# Nanobody edits against thymidine kinase

The target is thymidine kinase from Bilateria.

Target sequence: MHVLGESNGARLTSHGASNDGHIQLIVGPMFSGKTTELIRRMRRYDVSNHRCYLIKYAKDDRYDAENVSTHDQAKMTASVCLRLADVEAAALNFDVIGVDEGQFFPDVVCFAEKMAGLGKVVIVAALDGTYQREGFPNIMKLLPLSESIIKLMAVCMVCYREAAFTKRIGSETEVEIIGGTDKYMAVCRKCYNSSDPKSAPK

Starting nanobody, numbered sequentially like the target: EVQLVESGGGLVQAGGSLRLSCAASGSLSNIIVMGWYRQAPGKQRVVVASISSSGRIKYSNSVKGRFTISRDNAKNTVYLQMNSLKPEDTAVYYCWLQREYELPYWGQGTQVTVSS

Folding the sequences together gives this model.
Amino acid sequence: MHVLGESNGARLTSHGASNDGHIQLIVGPMFSGKTTELIRRMRRYDVSNHRCYLIKYAKDDRYDAENVSTHDQAKMTASVCLRLADVEAAALNFDVIGVDEGQFFPDVVCFAEKMAGLGKVVIVAALDGTYQREGFPNIMKLLPLSESIIKLMAVCMVCYREAAFTKRIGSETEVEIIGGTDKYMAVCRKCYNSSDPKSAPK
Amino acid sequence: EVQLVESGGGLVQAGGSLRLSCAASGSLSNIIVMGWYRQAPGKQRVVVASISSSGRIKYSNSVKGRFTISRDNAKNTVYLQMNSLKPEDTAVYYCWLQREYELPYWGQGTQVTVSS
Repeated sequence: MHVLGESNGARLTSHGASNDGHIQLIVGPMFSGKTTELIRRMRRYDVSNHRCYLIKYAKDDRYDAENVSTHDQAKMTASVCLRLADVEAAALNFDVIGVDEGQFFPDVVCFAEKMAGLGKVVIVAALDGTYQREGFPNIMKLLPLSESIIKLMAVCMVCYREAAFTKRIGSETEVEIIGGTDKYMAVCRKCYNSSDPKSAPK
Repeated sequence: EVQLVESGGGLVQAGGSLRLSCAASGSLSNIIVMGWYRQAPGKQRVVVASISSSGRIKYSNSVKGRFTISRDNAKNTVYLQMNSLKPEDTAVYYCWLQREYELPYWGQGTQVTVSS
């Protein structure tokens, strides 16, 4: 399946101002490969002589250390934070900034606009919606500010067709998205609305 | 772990100068950037100046031309020379350091007060 790749490496075709600052937004449900796509785009900038900086959300420094260490093999400069403002001084020294898990940063809109206004490429990977299919306000605000937007699909964990949605497993109703396959699944529309009750109500 | 100790703050009249120092100690490998943030009363903490491990320097527009950041690698110390100080420069100034794959480190802050 081809994703409409308007942004990666397409300097010759987009807008004619390929060196200007801009915002690229990668959205989709959990398990759709947003982080992989983010890193792939950043590596293309890195090999084309751009200084790249990856920012990840810190949940708990004990639990995130192994994931950050595994990423070291790509030799991409990276750090973690709870707020993007706290790493702004570092980000100013780079040409391309990747933000993973953008929905967790309350200041992602302000940060992305500021960096793009300074001529930087900002690539944000984020969930677009909660398990209730309601938009994250900060990501929704980013949509009209972005020069490119793609929505990635996952594989439906019930029927194995394309999945656009995140569904909570069980009856818990918290909106917070922390966890993996033990709490969430990627599903298509039919399986999201299934009478097989993972979280009951219609 | 990294410890950052600021010094050099104080009270100064408008038009005056101060020099802030920040000595870093502990695990100092893989530093990306060192620098200074400031926080005025009732405001959010904002970038003032930064210097990367490769020597690239960035300033906020409000201080460009008046402030100079520098680094002494032998002493693991970063400096902020603040000239032509204005009352709006009044803030707590924080030394700041970012290593790869870690949360940033902050100093305790040093008060700078510029009287009119």

All structures and binding effects described here are computed, and none has been measured.

## Leu103Pro

Leu103Pro, in the binder's CDR3, ranks far worse than the starting design. Leu103 packs against target Ala58, Val80 and Cys81, whereas the proline variant cannot be placed on the target with confidence. Proline shortens the hydrophobic side chain and restricts the backbone, a combination this version of the loop may tolerate poorly. The starting design remains the incumbent, the best design so far.

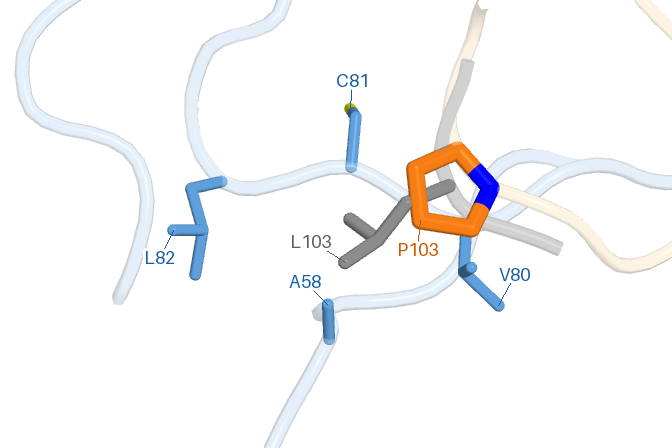
Leu103Pro beside target Ala58, Val80, Cys81 and Leu82, with the old side chain in gray, the new one in orange and target residues in blue. These views use one predicted model apiece and draw its polar contacts as dashes; the text follows the consensus of the predictions, so the two can differ.

## Arg56Asn

Arg56Asn, in CDR2, is predicted to be deleterious. Binder Arg56 lies against target Arg51, close enough for their positive charges to repel. Asparagine removes that pairing but finds no consistent partner, and the nanobody adopts a different pose. Relieving the apparent repulsion is not enough to improve the design, and Arg56 stays.

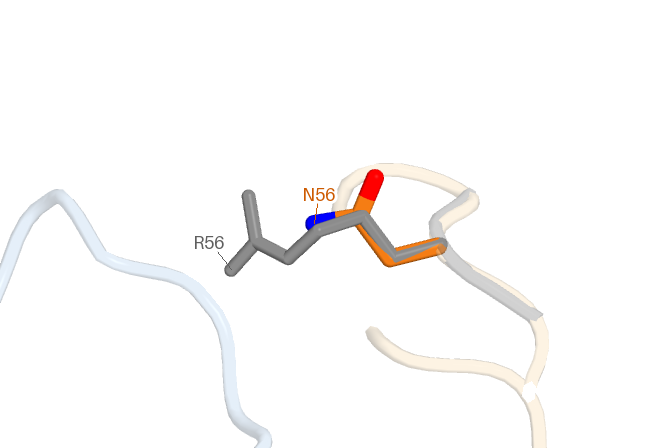
Arg56Asn, with the old binder superposed on the new pose and no target residue near enough to draw.

## Glu100Gln

The CDR3 edit Glu100Gln is expected to enhance affinity. Binder Glu100 only grazes target Ala78, while Gln100 hydrogen-bonds to the backbone of target Met76 and Ala78 and packs against Thr77 and Ala78. Further along the loop, binder Glu102 gains a backbone-to-backbone hydrogen bond with target Val80, and binder Pro104 meets target Val87.

Unlike a charged carboxylate, the glutamine amide can donate hydrogen bonds to backbone carbonyls, which plausibly helps seat CDR3 along the target strand. This variant becomes the incumbent.

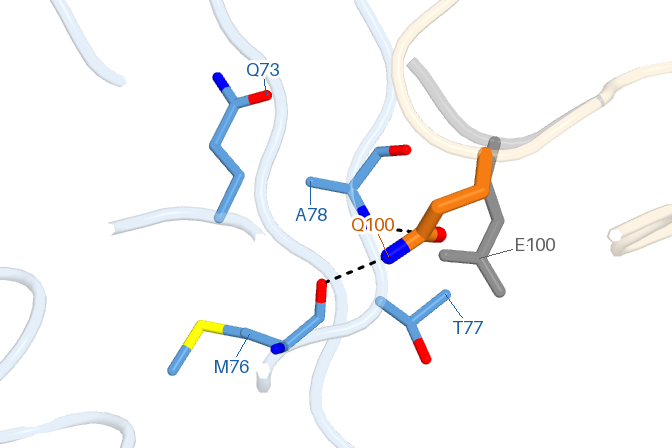
Glu100Gln with target Gln73, Met76, Thr77 and Ala78.

## Ile32Tyr

In CDR1, Ile32Tyr is computed to be strongly unfavorable. Binder Ile32 rests on target Thr77 and Phe94, but the tyrosine variant has no reliable binding pose. The site may have room for a compact aliphatic group and not for a long aromatic one. Ile32 is retained.

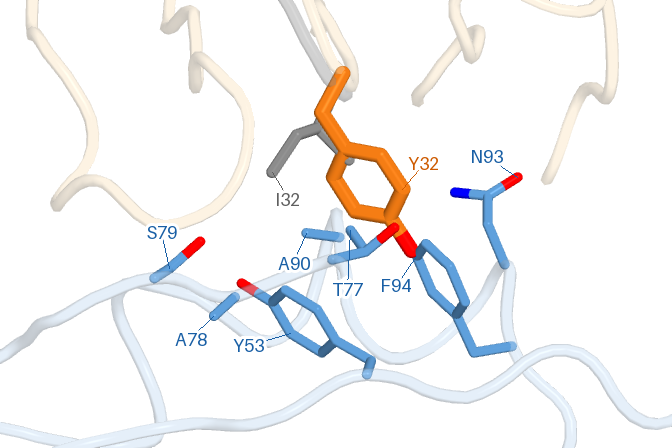
Ile32Tyr superposed on the earlier design's pose, near target Tyr53, Thr77, Ala90 and Phe94.

## Arg56Met

Arg56Met ranks far below the incumbent. The CDR2 side chain leaves target Arg51 and, as methionine, packs on target Ala58 in a shifted pose. CDR3 loses its hydrogen bond from Glu102 to target Val80, along with the packing of Leu103 on target Ala58 and of Pro104 on target Val87. The new hydrophobic contact appears to be a poor exchange for these, and the edit is dropped.

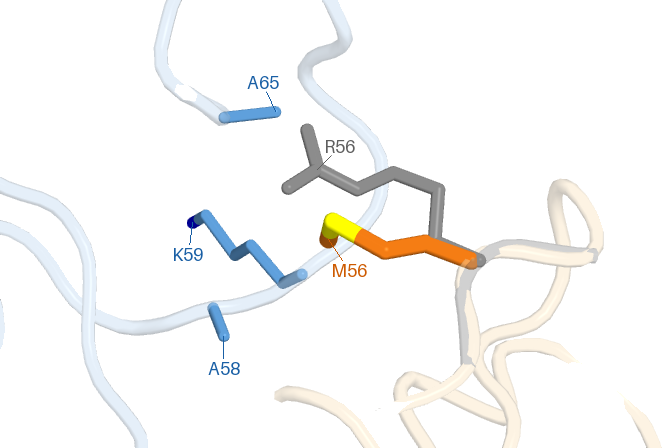
Arg56Met with target Ala58, Lys59 and Ala65, the old binder superposed on the new pose.

## Arg56Ser

Arg56Ser is predicted to be neutral. The binder gives up both the packing and the like-charge pairing with target Arg51, and Ser56 hydrogen-bonds to target Asn93. These changes may roughly cancel, so arginine is not indispensable here. With no clear gain, the incumbent is unchanged.

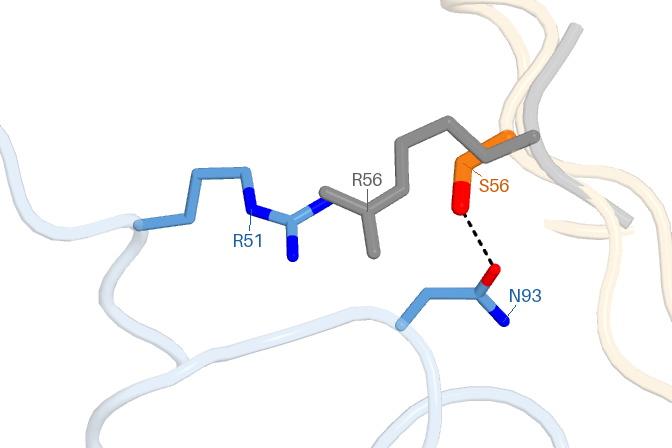
Arg56Ser with target Arg51 and Asn93.

## Ser50Arg

Ser50Arg, in CDR2, is expected to reduce affinity sharply. Binder Ser50 sits against target Ala89 and hydrogen-bonds to its backbone and to target Asn93. With arginine, no dependable pose emerges. A small hydroxyl suits such close approach to a helix, where a long charged side chain probably cannot fit. Ser50 stays.

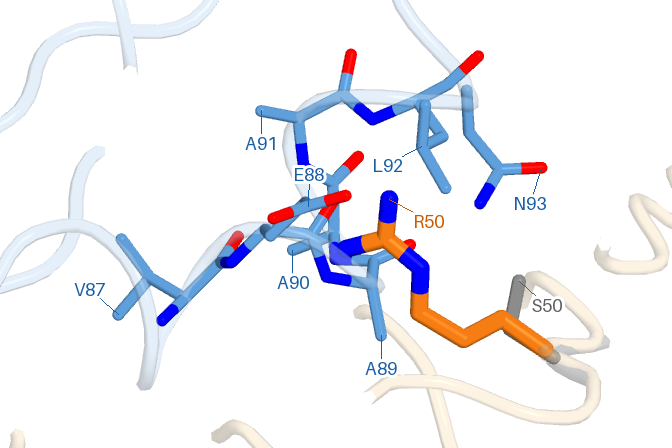
Ser50Arg superposed on the earlier design's pose, beside target residues Val87 through Asn93.

## Tyr101Gly/Leu103Pro

The CDR3 pair Tyr101Gly/Leu103Pro ranks about level with the incumbent. Binder Gly101 keeps the backbone hydrogen bond to target Ala78 but loses the tyrosine's packing there. Binder Pro103 touches target Val80 without reaching Ala58 or Cys81, and the bond from binder Glu102 to Val80 disappears.

The contacts do not explain why these losses cost so little. Glycine's flexibility might accommodate the proline, but Gln100 is also present now, so the contrast with Leu103Pro alone has no single attributable cause. Neither edit is carried forward.

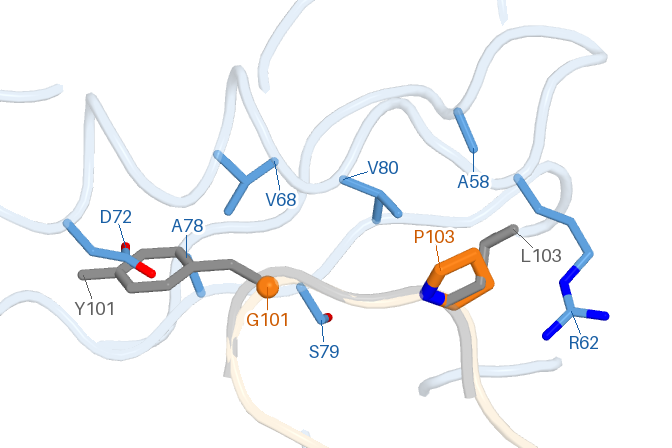
Tyr101Gly/Leu103Pro with nearby target residues, including Ala58, Ala78, Ser79 and Val80.

## Ile32Trp/Arg99Ile

Ile32Trp/Arg99Ile, spanning CDR1 and CDR3, is predicted to be highly deleterious. In the incumbent, Ile32 packs on target Thr77 and Phe94, and Arg99 brushes target Ala78 and Ser79. The variant yields no trustworthy pose. Crowding by tryptophan would agree with the tyrosine result at position 32, although the loss of Arg99 could also contribute. Both edits are set aside.

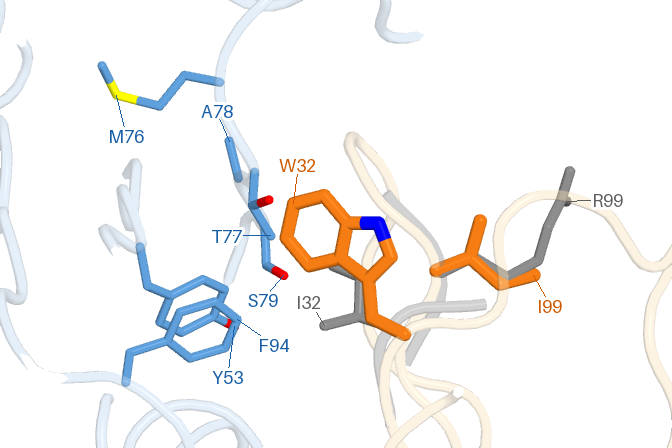
Ile32Trp/Arg99Ile superposed on the earlier design's pose, near target Thr77, Ala78, Ser79 and Phe94.

## Lys58Arg/Leu103Val

Lys58Arg/Leu103Val is computed to be unfavorable. In CDR2, Lys58 packs on target Leu92 and Asn93, whereas Arg58 gives up that packing and approaches the like-charged target Arg51. In CDR3, the shorter Val103 retains target Val80 but loses Ala58 and Cys81. Binder Trp96 gains contact with target Val87, apparently without compensating. Either edit could be responsible, and the incumbent stands.

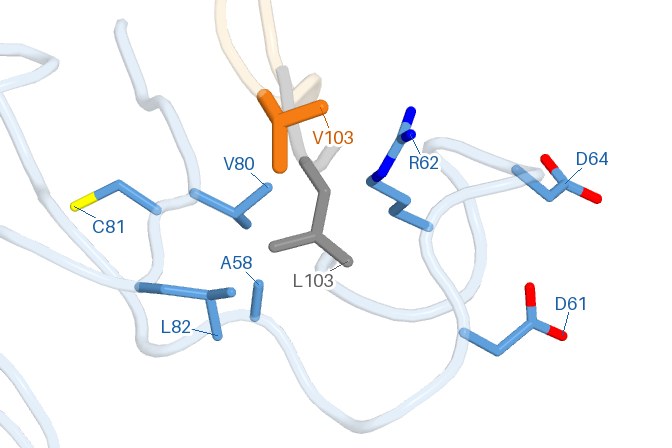
Leu103Val with surrounding target residues, including Ala58, Val80, Cys81 and Leu82.

## Ser52Pro/Tyr101Phe

The variant Ser52Pro/Tyr101Phe ranks much worse. In CDR2, Pro52 packs on target Asn93 as serine does. In CDR3, Phe101 preserves the packing and backbone bond with target Ala78 and also reaches Ala74.

The losses lie elsewhere: binder Arg56 leaves target Arg51, and binder Glu102 no longer bonds to target Val80. Proline may reshape CDR2, but its effect cannot be separated from that of phenylalanine. Neither edit is kept.

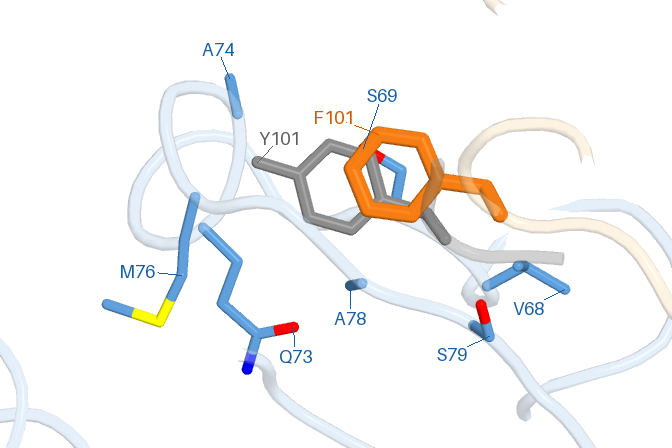
Tyr101Phe with nearby target residues, including Gln73, Ala74, Met76 and Ala78.

## Val33Ala/Tyr101Leu

Val33Ala/Tyr101Leu is predicted to be beneficial. In CDR1, Val33 packs on target Ala90, while the smaller Ala33 only skims Ala90 and Asn93. In CDR3, Leu101 maintains both the backbone bond and the packing with target Ala78, so that contact needs no aromatic ring. Binder framework residue Tyr37 gains packing on target Asp86.

Trimming these side chains may let the nanobody settle more closely on the helix, though neither edit can be credited alone. Both join Gln100 in the new incumbent.

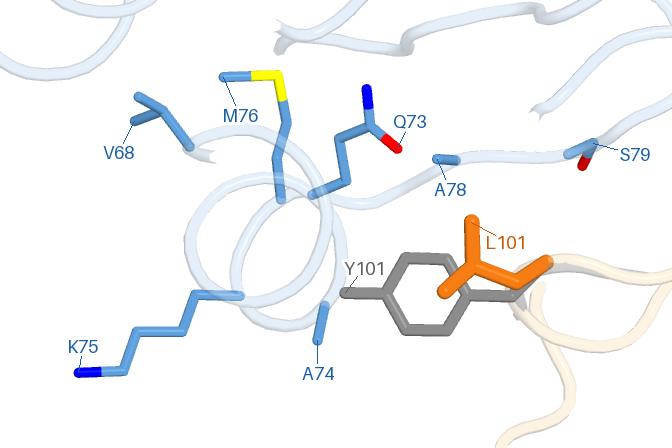
Tyr101Leu with nearby target residues, including Val68, Ala74, Met76 and Ala78.

## Lys58Asp

The CDR2 charge reversal Lys58Asp is expected to reduce affinity. The binder takes a different pose, in which position 58 has left target Leu92 and Asn93. Asp58 instead packs on target Leu82 and forms a salt bridge with Arg83, while lying near the like-charged Asp86. The salt bridge seems insufficient to offset that repulsion and the loss of the original arrangement, so Lys58 is retained.

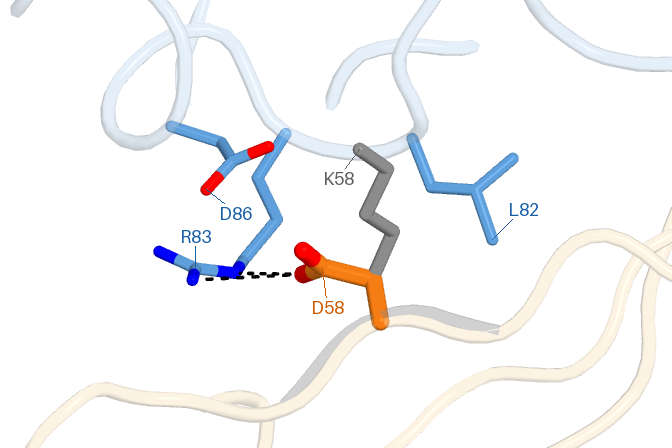
Lys58Asp with target Leu82, Arg83 and Asp86, the old binder superposed on the new pose.

## Glu102Trp

Glu102Trp, in CDR3, is computed to be very unfavorable. Binder Glu102 bonds to target Val80 through its backbone, which tryptophan could in principle also do, yet the variant's placement is uncertain. The bulky indole or the lost charge may disturb the loop, but the contacts do not settle which. Glu102 stays.

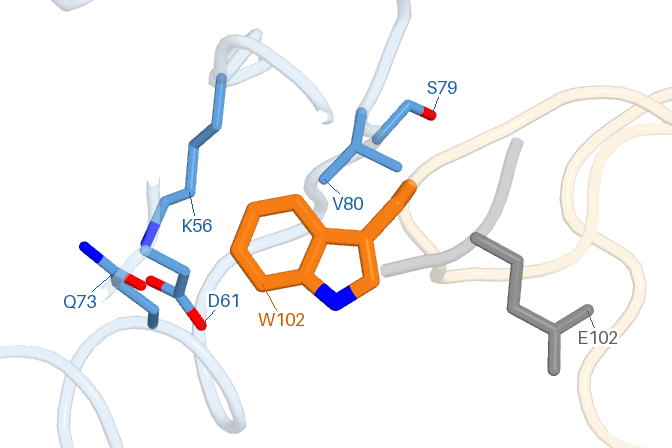
Glu102Trp superposed on the earlier design's pose, near target Lys56, Asp61, Gln73, Ser79 and Val80.

## Gln100Lys/Pro104Tyr

The CDR3 pair Gln100Lys/Pro104Tyr ranks far worse than the incumbent. Gln100 bonds to the backbone of target Met76 and Ala78, and Pro104 packs on target Asp86 and Val87. With both replaced, no convincing pose is found. Lysine may fail to reproduce the amide's bonding geometry, and tyrosine adds bulk while removing a backbone constraint. Their separate effects are unknown, and neither is adopted.

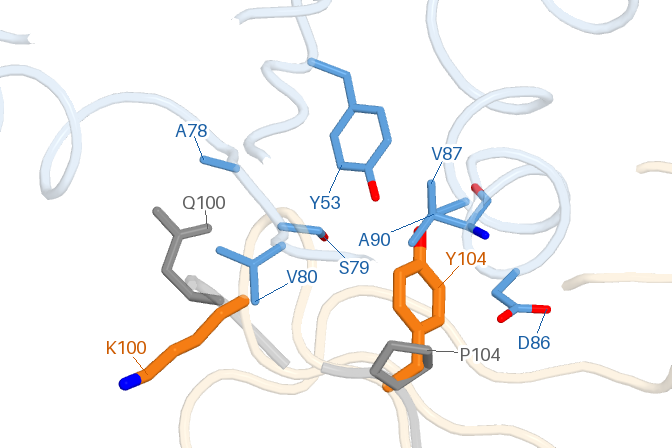
Gln100Lys/Pro104Tyr superposed on the earlier design's pose, near target Ala78, Val80, Asp86 and Val87.

## Arg56Lys

Arg56Lys, in CDR2, is predicted to be strongly deleterious. Binder Arg56 packs on target Arg51, but the lysine variant has no well-defined pose despite carrying the same charge. Since serine is tolerated while asparagine, methionine and lysine are not, neither charge nor size accounts for this position. The incumbent keeps Arg56.

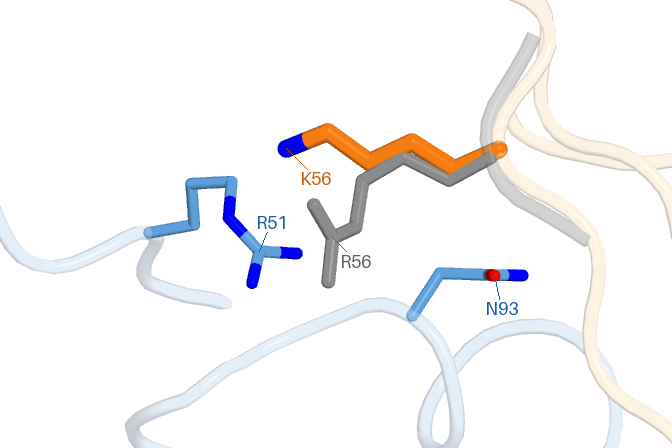
Arg56Lys superposed on the earlier design's pose, beside target Arg51 and Asn93.

## The final design

The best design carries Val33Ala/Glu100Gln/Tyr101Leu. It ranks far better than the start, and its interface is predicted with confidence.

Final sequence: EVQLVESGGGLVQAGGSLRLSCAASGSLSNIIAMGWYRQAPGKQRVVVASISSSGRIKYSNSVKGRFTISRDNAKNTVYLQMNSLKPEDTAVYYCWLQRQLELPYWGQGTQVTVSS

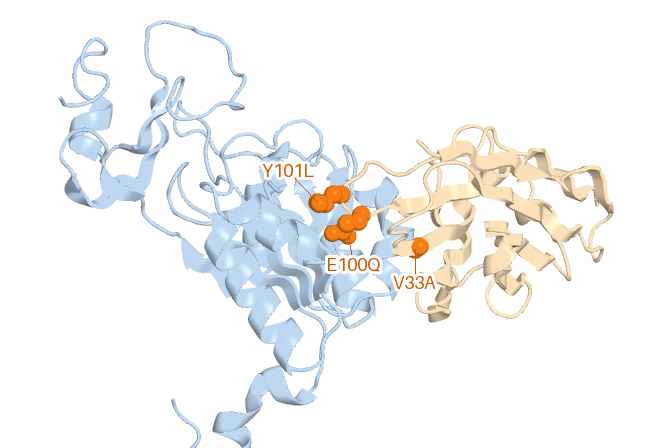
The final complex, with the target in pale blue, the binder in pale orange and side chains that differ from the start as orange spheres.

## What this target wants from a binder

The predictions favor a CDR3 that lies along target Met76 to Cys81. Binder position 100 does best with a neutral amide that bonds to the target backbone, while Gln98 bonds to target Ser79, and positions 101 and 102 pair their backbones with target Ala78 and Val80. Leucine suits position 101, at least alongside Ala33. Leu103 supplies hydrophobic packing, although proline is tolerated there together with Gln100 and Gly101.

The other anchor is the target's helical surface from Ala85 to Asn93. Binder Tyr37, Ser50 and Trp96 hydrogen-bond to its backbone, and Val47, Ser52, Lys58, Pro104 and Trp106 pack against it. Of these, only Ser50 and Lys58 are edited singly, and the predictions favor keeping the small hydroxyl and the lysine. Nearby, they favor aliphatic Ile32 against target Thr77 and Phe94, and arginine or serine at binder position 56.

The predictions disfavor large aromatics at binder positions 32 and 102, arginine at 50, aspartate at 58, and asparagine, methionine or lysine at 56. They also give no reward here for a new contact or a removed repulsion that comes with a displaced pose.